Q: The target is the Activator of Hsp90 ATPase homologue 1/2-like C-terminal domain-containing protein from Actinomycetes: MIETASTSVTHSVDVAAPAEHVFDVFTGQMNTWWDPTHHLLPGTVEMLVEPFVGGAITDVAADGSRCTWARVLAFDPPTHFAFSWNINLRWEIETDSERCSEVHVSFEATSETSTRVVLEHRHLDRHGEGWESMHDAVGGPDGWVRGLTRFAQTAARS

The starting design is a 90-residue minibinder: MPKNLEKYSPQIQAVYLQLLETLKNLDEEEQEKFFKIIREYKDTQDFDGLFDKVMKLKSKHKMSPFMIRNILRFYADDPEFRKMVEEIIQ

The predicted pose of the binder on its target:
């Protein structure tokens, strides 16, 4: 058997809220749940998601500085949201779209008041030689596990 | 905590708080290693080699690569931030 290293990371959380609300918090209220120590742009006070394919995801600081770190690949409320990860192995903006991984998020209603959110960070090998460091970072305890835990708490009560 | 943190730019304030959070996650021996690494980065600009060393430091919590990248860059490039860091060390 030939084994290949996983090039993706998958995490899920259950959120005690309807799928439409959960989708809206994830996409429309990103700065309410994003860990402030994880902003690519230091001093970010706002995160803006343009809600359409090709739209930007942008950090905005108080002085008006901006950092666009993702592009929307799918925006299908309330079930699917996807964006490119335009962050390189030095944790700076990646300008080559062929070297960007992808984040795909599904929102599955499990009842009228509950939703299962599954996040898959795909194609991590696109970052090139050394891509395993990105895989381990986003798949580690301070990666999406921490981010989705914050998200689930925020969305359940907002 | 430096006096009058509010007088610094929002970016310097944010990176300084990232530094404090990083130090909270390191014991005394690891903090000494961390400060040697950020000073070495300023002198060599060897991001990949020194970033890897920082990310391997053991603590109760894993360190955020965003925070580490910011600390390295600001210490190397911003004299105000560098002065704030040196006041913590001594």

Where do they meet?

A: Mainly at two target loops, one spanning Pro36 to Gly43, the other carrying Ile87, Arg90, Trp91 and Glu92. The binder faces them with helix 4, helped by helices 1 and 3. All structures here are computed, so every effect on binding is a prediction rather than a measurement.

Q: Call the best design so far the template. What is the net effect of the first trial, asparagine in place of Thr22?

A: A large predicted loss, with no reliable pose. Thr22, in helix 1, has no lasting target contact, so the contacts do not explain this.

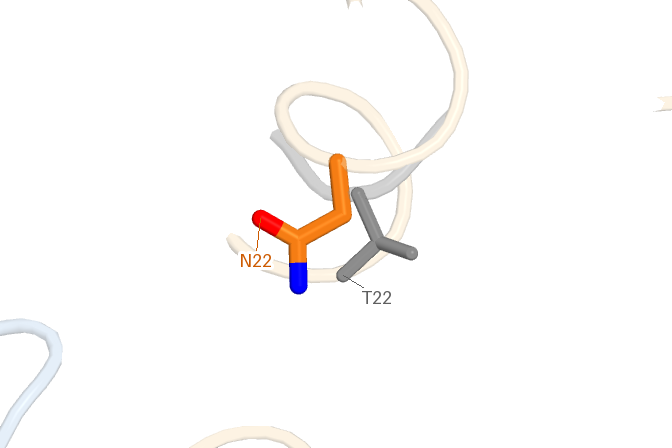
Asparagine (orange) in place of Thr22 (gray), with no target residue (blue in close-ups) near enough to draw. Only one of the repeated predictions is pictured each time, with dashes for its possible hydrogen bonds; the text follows the consensus of the predictions, so the two can differ.

Q: Where does isoleucine in place of Met67, with tyrosine in place of Phe74, rank?

A: Far below the template in predicted binding, and its placement is uncertain. In helix 4, Met67 rests against target Thr37 and Phe74 against target Pro42. A branched side chain or an added hydroxyl may fit poorly, but neither swap is isolated.

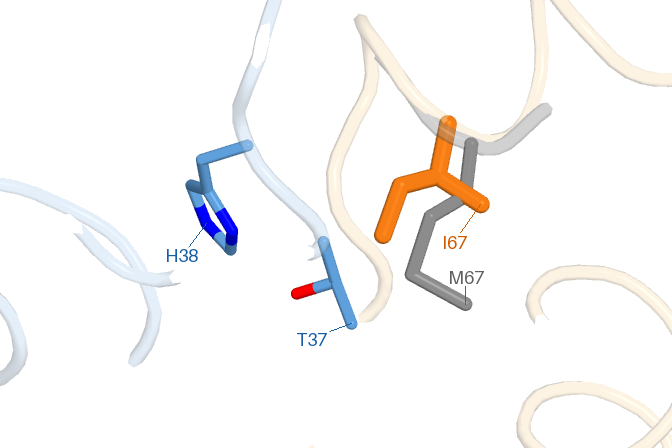
Isoleucine in place of Met67, beside target Thr37 and His38.

Q: Does valine in place of Phe47, with isoleucine in place of Arg69, tighten or loosen binding?

A: It is predicted to loosen greatly, leaving no dependable pose. Arg69, in helix 4, hydrogen-bonds to the backbone of target Leu40 and Trp91, which isoleucine's side chain cannot do. Phe47 has no regular target contact, though shrinking it could unsettle helix 3. Either swap may be responsible.

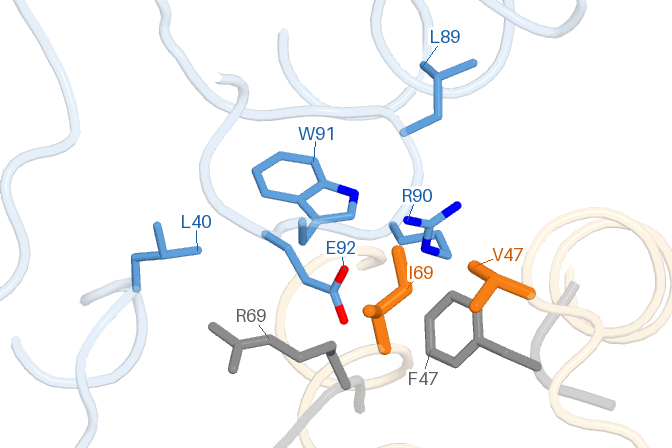
Isoleucine in place of Arg69 and valine in place of Phe47, near target Leu40, Arg90 and Trp91.

Q: How does leucine in place of Lys42 affect the bound state?

A: The modelled complex is destabilised. Neither residue at this helix 2 position stays in touch with the target. Binder Phe66 loses its contact with target Ile87, suggesting an indirect effect.

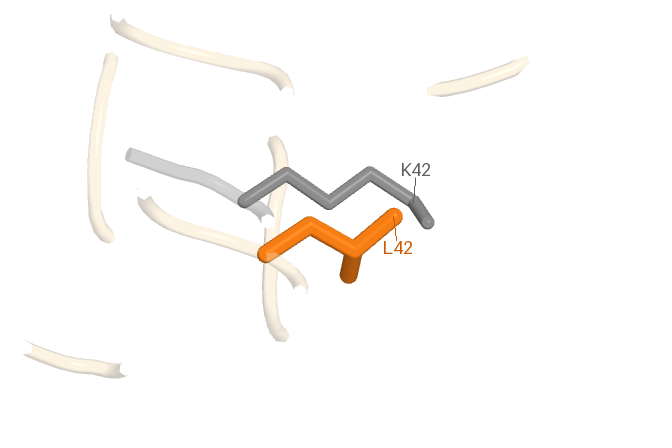
Leucine in place of Lys42, with no target residue nearby.

Q: Does leucine in place of Pro65 gain or lose affinity?

A: It loses predicted affinity. Both residues lie against target Trp91, but binder Phe66 again parts from target Ile87. Proline's rigid ring, early in helix 4, may help position its neighbour.

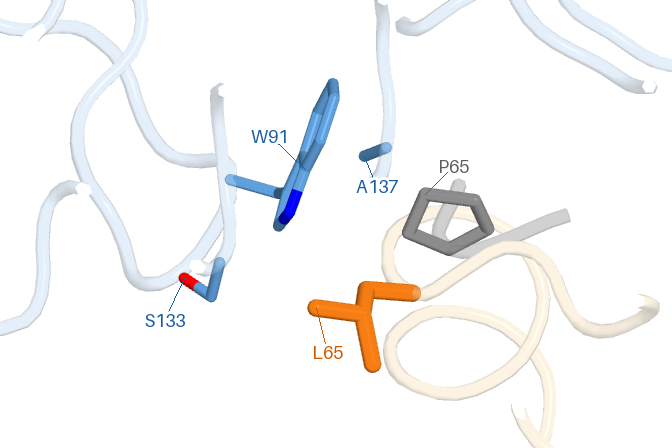
Leucine in place of Pro65, near target Trp91, Ser133 and Ala137.

Q: What is the net effect of serine in place of Met67?

A: A predicted gain, and this becomes the template. Where methionine leans on target Thr37, serine hydrogen-bonds to its backbone, so a small polar group appears to suit this loop edge. Binder Gln18 also gains packing and a backbone hydrogen bond there, and binder Glu21 forms a salt bridge with target Arg146.

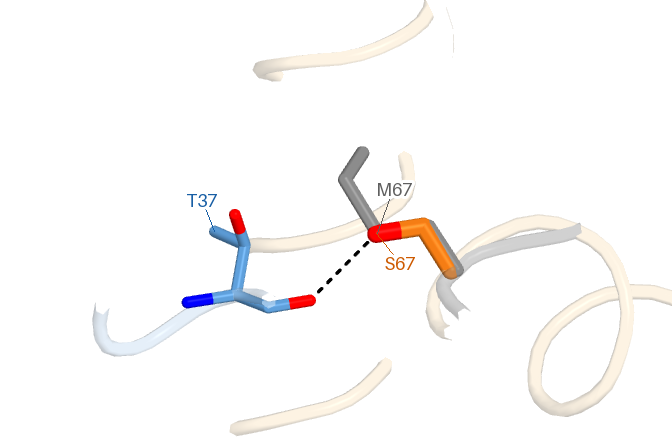
Serine in place of Met67, beside target Thr37.

Q: How does asparagine in place of Thr22, with glycine in place of Arg69, rank?

A: Above the template in predicted binding, so both carry forward. Neither new residue holds a target contact. Arg69's bonds disappear, as do the binder's Gln18 hydrogen bond and Glu21 salt bridge, but binder Arg73 now bonds to the backbone of target Arg90 and Trp91. Glycine may make room for it, though the pairing prevents assigning credit. Asparagine's earlier cost seems to depend on context.

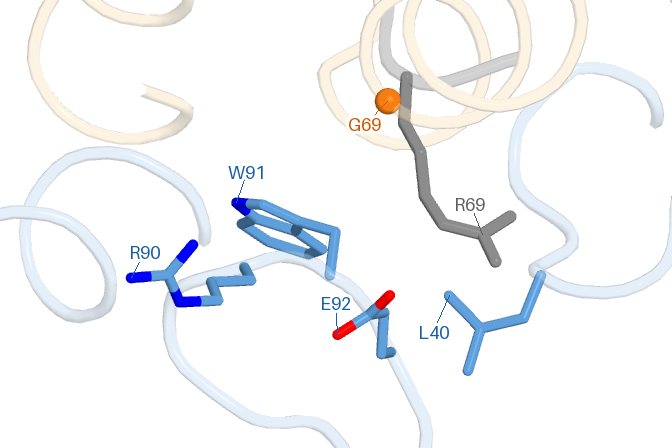
Glycine in place of Arg69, near target Leu40, Arg90, Trp91 and Glu92.

Q: Is binding tighter or looser with aspartate in place of Lys60?

A: Neither; it is expected to bind about as well, and the template stays. This loop position engages the target with neither side chain, which may be why reversing its charge matters little.

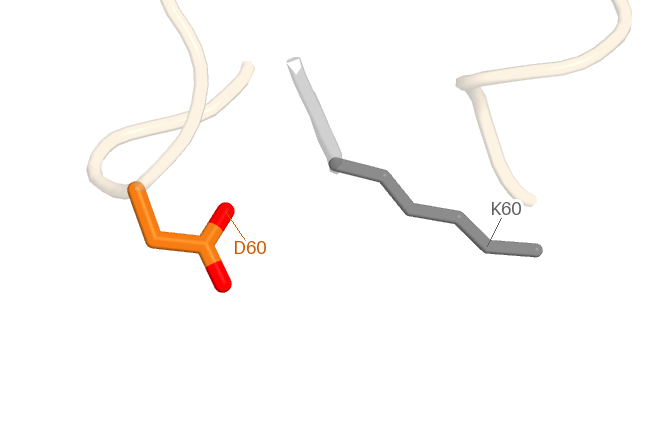
Aspartate in place of Lys60, with no target residue nearby.

Q: What happens to the bound state with leucine in place of Phe66 and serine in place of Asn70?

A: It is strongly destabilised in the prediction, with no settled pose. Phe66 nestles among target His38, His39, Leu40, Trp85, Ile87 and Trp91. Asn70, a helical turn along, bonds to the backbone of target His39 and Leu40. Smaller residues probably underfill the pocket, fall short of that backbone, or both.

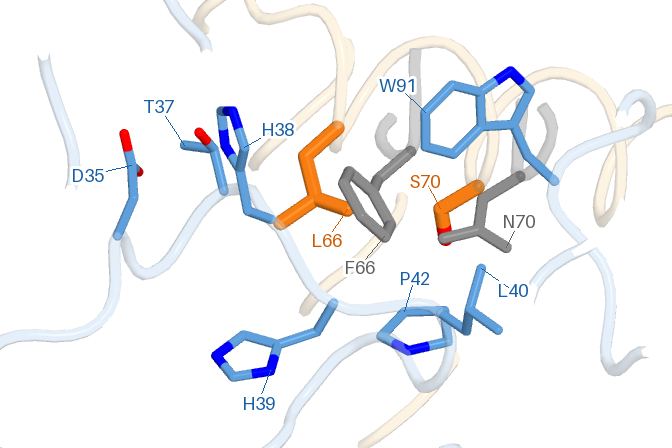
Leucine in place of Phe66 and serine in place of Asn70, near target His38, His39, Leu40 and Trp91.

Q: Does leucine in place of Lys42, with lysine in place of Met55, gain or lose affinity?

A: It gains predicted affinity, and both swaps join the template. Leu42 still has no lasting target contact, while Lys55, in helix 3, just grazes target Ser133, which methionine does not. That hardly explains the gain. Leucine alone was unfavourable, but on an earlier template, so lysine's share remains uncertain.

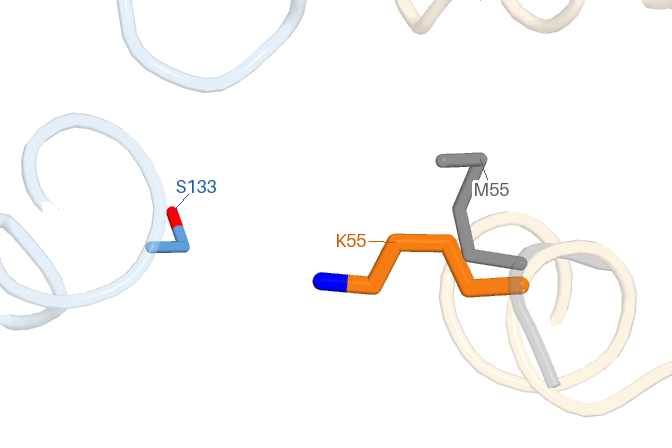
Lysine in place of Met55, near target Ser133.

Q: What is the net effect of leucine in place of Gln11 and aspartate in place of Phe66?

A: A large predicted loss, and the binder cannot be placed reliably. Gln11, in helix 1, lies against target Pro42. Putting a charge in Phe66's largely hydrophobic pocket is probably costly, although this trial does not separate the swaps.

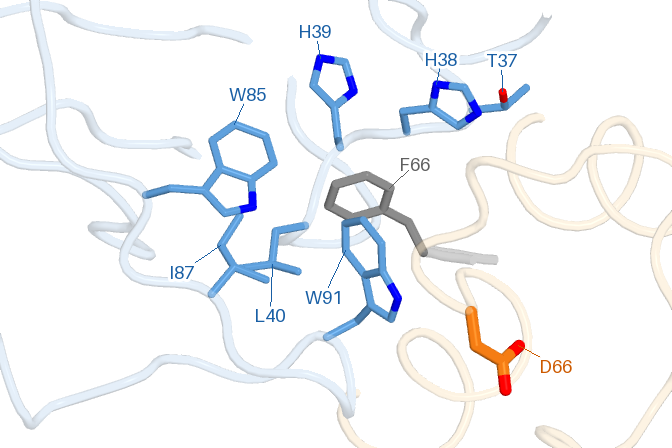
Aspartate in place of Phe66, among target His38, Leu40, Trp85, Ile87 and Trp91.

Q: Where does histidine in place of Arg73 rank?

A: Far below the template in predicted binding, without a trustworthy pose. From helix 4, Arg73 bonds to the backbone of target Arg90 and Trp91 and forms a salt bridge with target Glu92. Histidine, shorter and mostly neutral, probably cannot do both jobs.

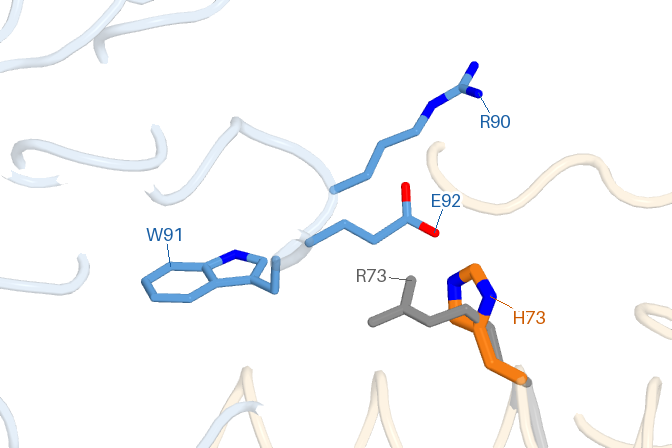
Histidine in place of Arg73, beside target Arg90, Trp91 and Glu92.

Q: Does tyrosine in place of Pro10, with serine in place of Asn70, bind more tightly or more loosely?

A: Much more loosely, by prediction, and no clear pose emerges. Pro10, in helix 1, touches target Asp63, while Asn70 bonds to the backbone of target His39 and meets target Pro42. Both trials with Ser70 fare badly, suggesting that asparagine's reach matters, but each includes another swap.

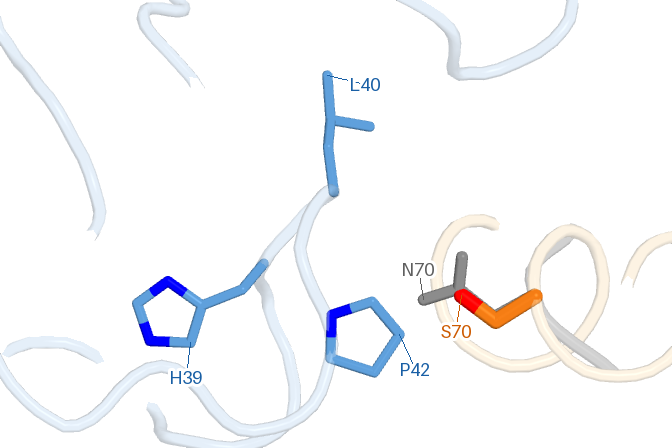
Serine in place of Asn70, near target His39, Leu40 and Pro42.

Q: How does asparagine in place of Arg73 affect the bound state?

A: The modelled complex is destabilised. Asparagine keeps the backbone bond to target Arg90 but loses the links to target Trp91 and Glu92. Binder Asp48 also loses its salt bridge with target Arg90. New contacts, including a hydrogen bond from binder Tyr41 to that arginine, apparently do not compensate.

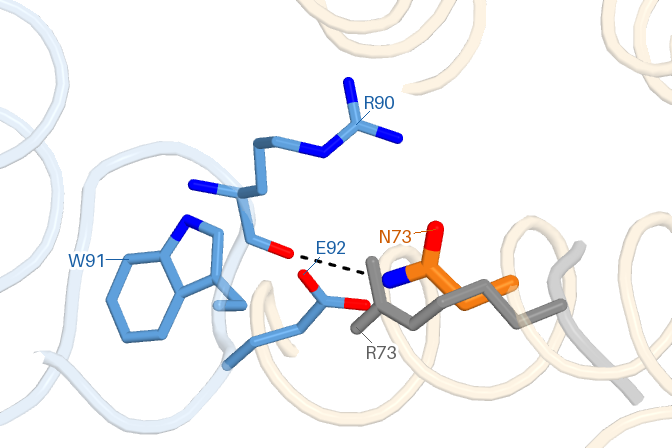
Asparagine in place of Arg73, beside target Arg90, Trp91 and Glu92.

Q: On the current template, does leucine in place of Pro65 gain or lose affinity?

A: Predicted affinity falls sharply. This time leucine loses proline's contact with target Trp91, and the binder shifts. Its Gln11 and Gln18 gain hydrogen bonds to target backbone, but helix 1 gives up packing against target Pro42 and Asp63. Again, proline appears to help seat the binder.

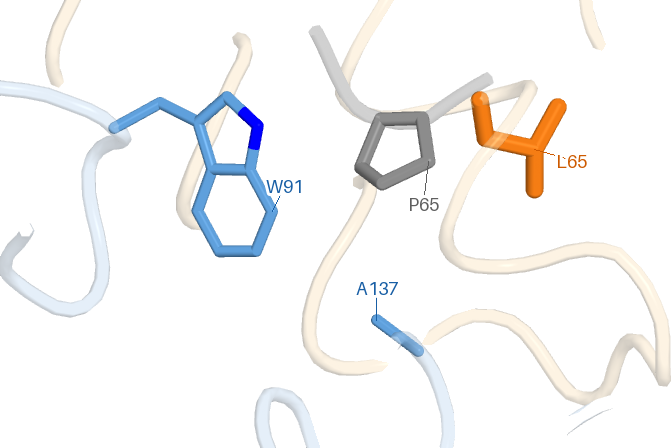
Leucine in place of Pro65, near target Trp91 and Ala137.

Q: What is the net effect of asparagine in place of Pro10 and tyrosine in place of Gln11?

A: A large predicted loss, with the pose unresolved. The original pair fits against target Asp63 and Pro42. Losing proline's rigidity or adding tyrosine's bulk could spoil that fit.

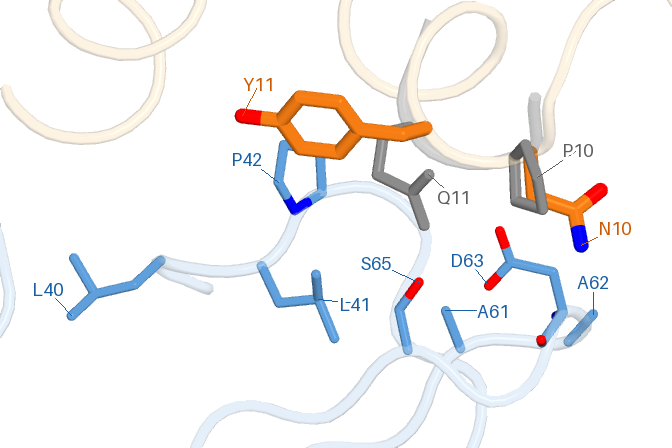
Asparagine in place of Pro10 and tyrosine in place of Gln11, near target Pro42 and Asp63.

Q: Which design is best overall?

A: The template carrying Asn22, Leu42, Lys55, Ser67 and Gly69. It is predicted to bind far better than the start, with a confidently modelled interface.

Its sequence is: MPKNLEKYSPQIQAVYLQLLENLKNLDEEEQEKFFKIIREYLDTQDFDGLFDKVKKLKSKHKMSPFSIGNILRFYADDPEFRKMVEEIIQ

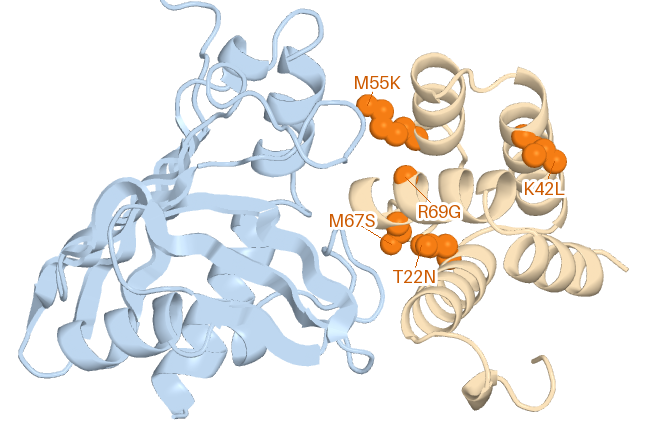
The final complex, with the target pale blue, the binder pale orange and side chains that differ from the start as orange spheres.

Q: What does this target want from a binder?

A: The predictions favour an interface centred on helix 4. There, aromatic Phe66 fills the pocket between the target loops, rigid Pro65 meets target Trp91, and the amide of Asn70 reaches the backbone of target His39. Long, positive Arg73 engages both target backbone and target Glu92. Small, polar serine is preferred to methionine at binder position 67, and position 69 can do without a side chain.

Around this centre, binder Gln11, Ala14, Val15 and Phe74 enclose target Pro42, binder Pro10 meets target Asp63, and the binder's acidic Asp48 pairs with target Arg90.

The predictions argue most directly against leucine at binder position 65 and shorter, neutral residues at 73. Replacing Pro10, Gln11, Phe66, Asn70 or Phe74 also looks risky, though that evidence comes only from paired swaps.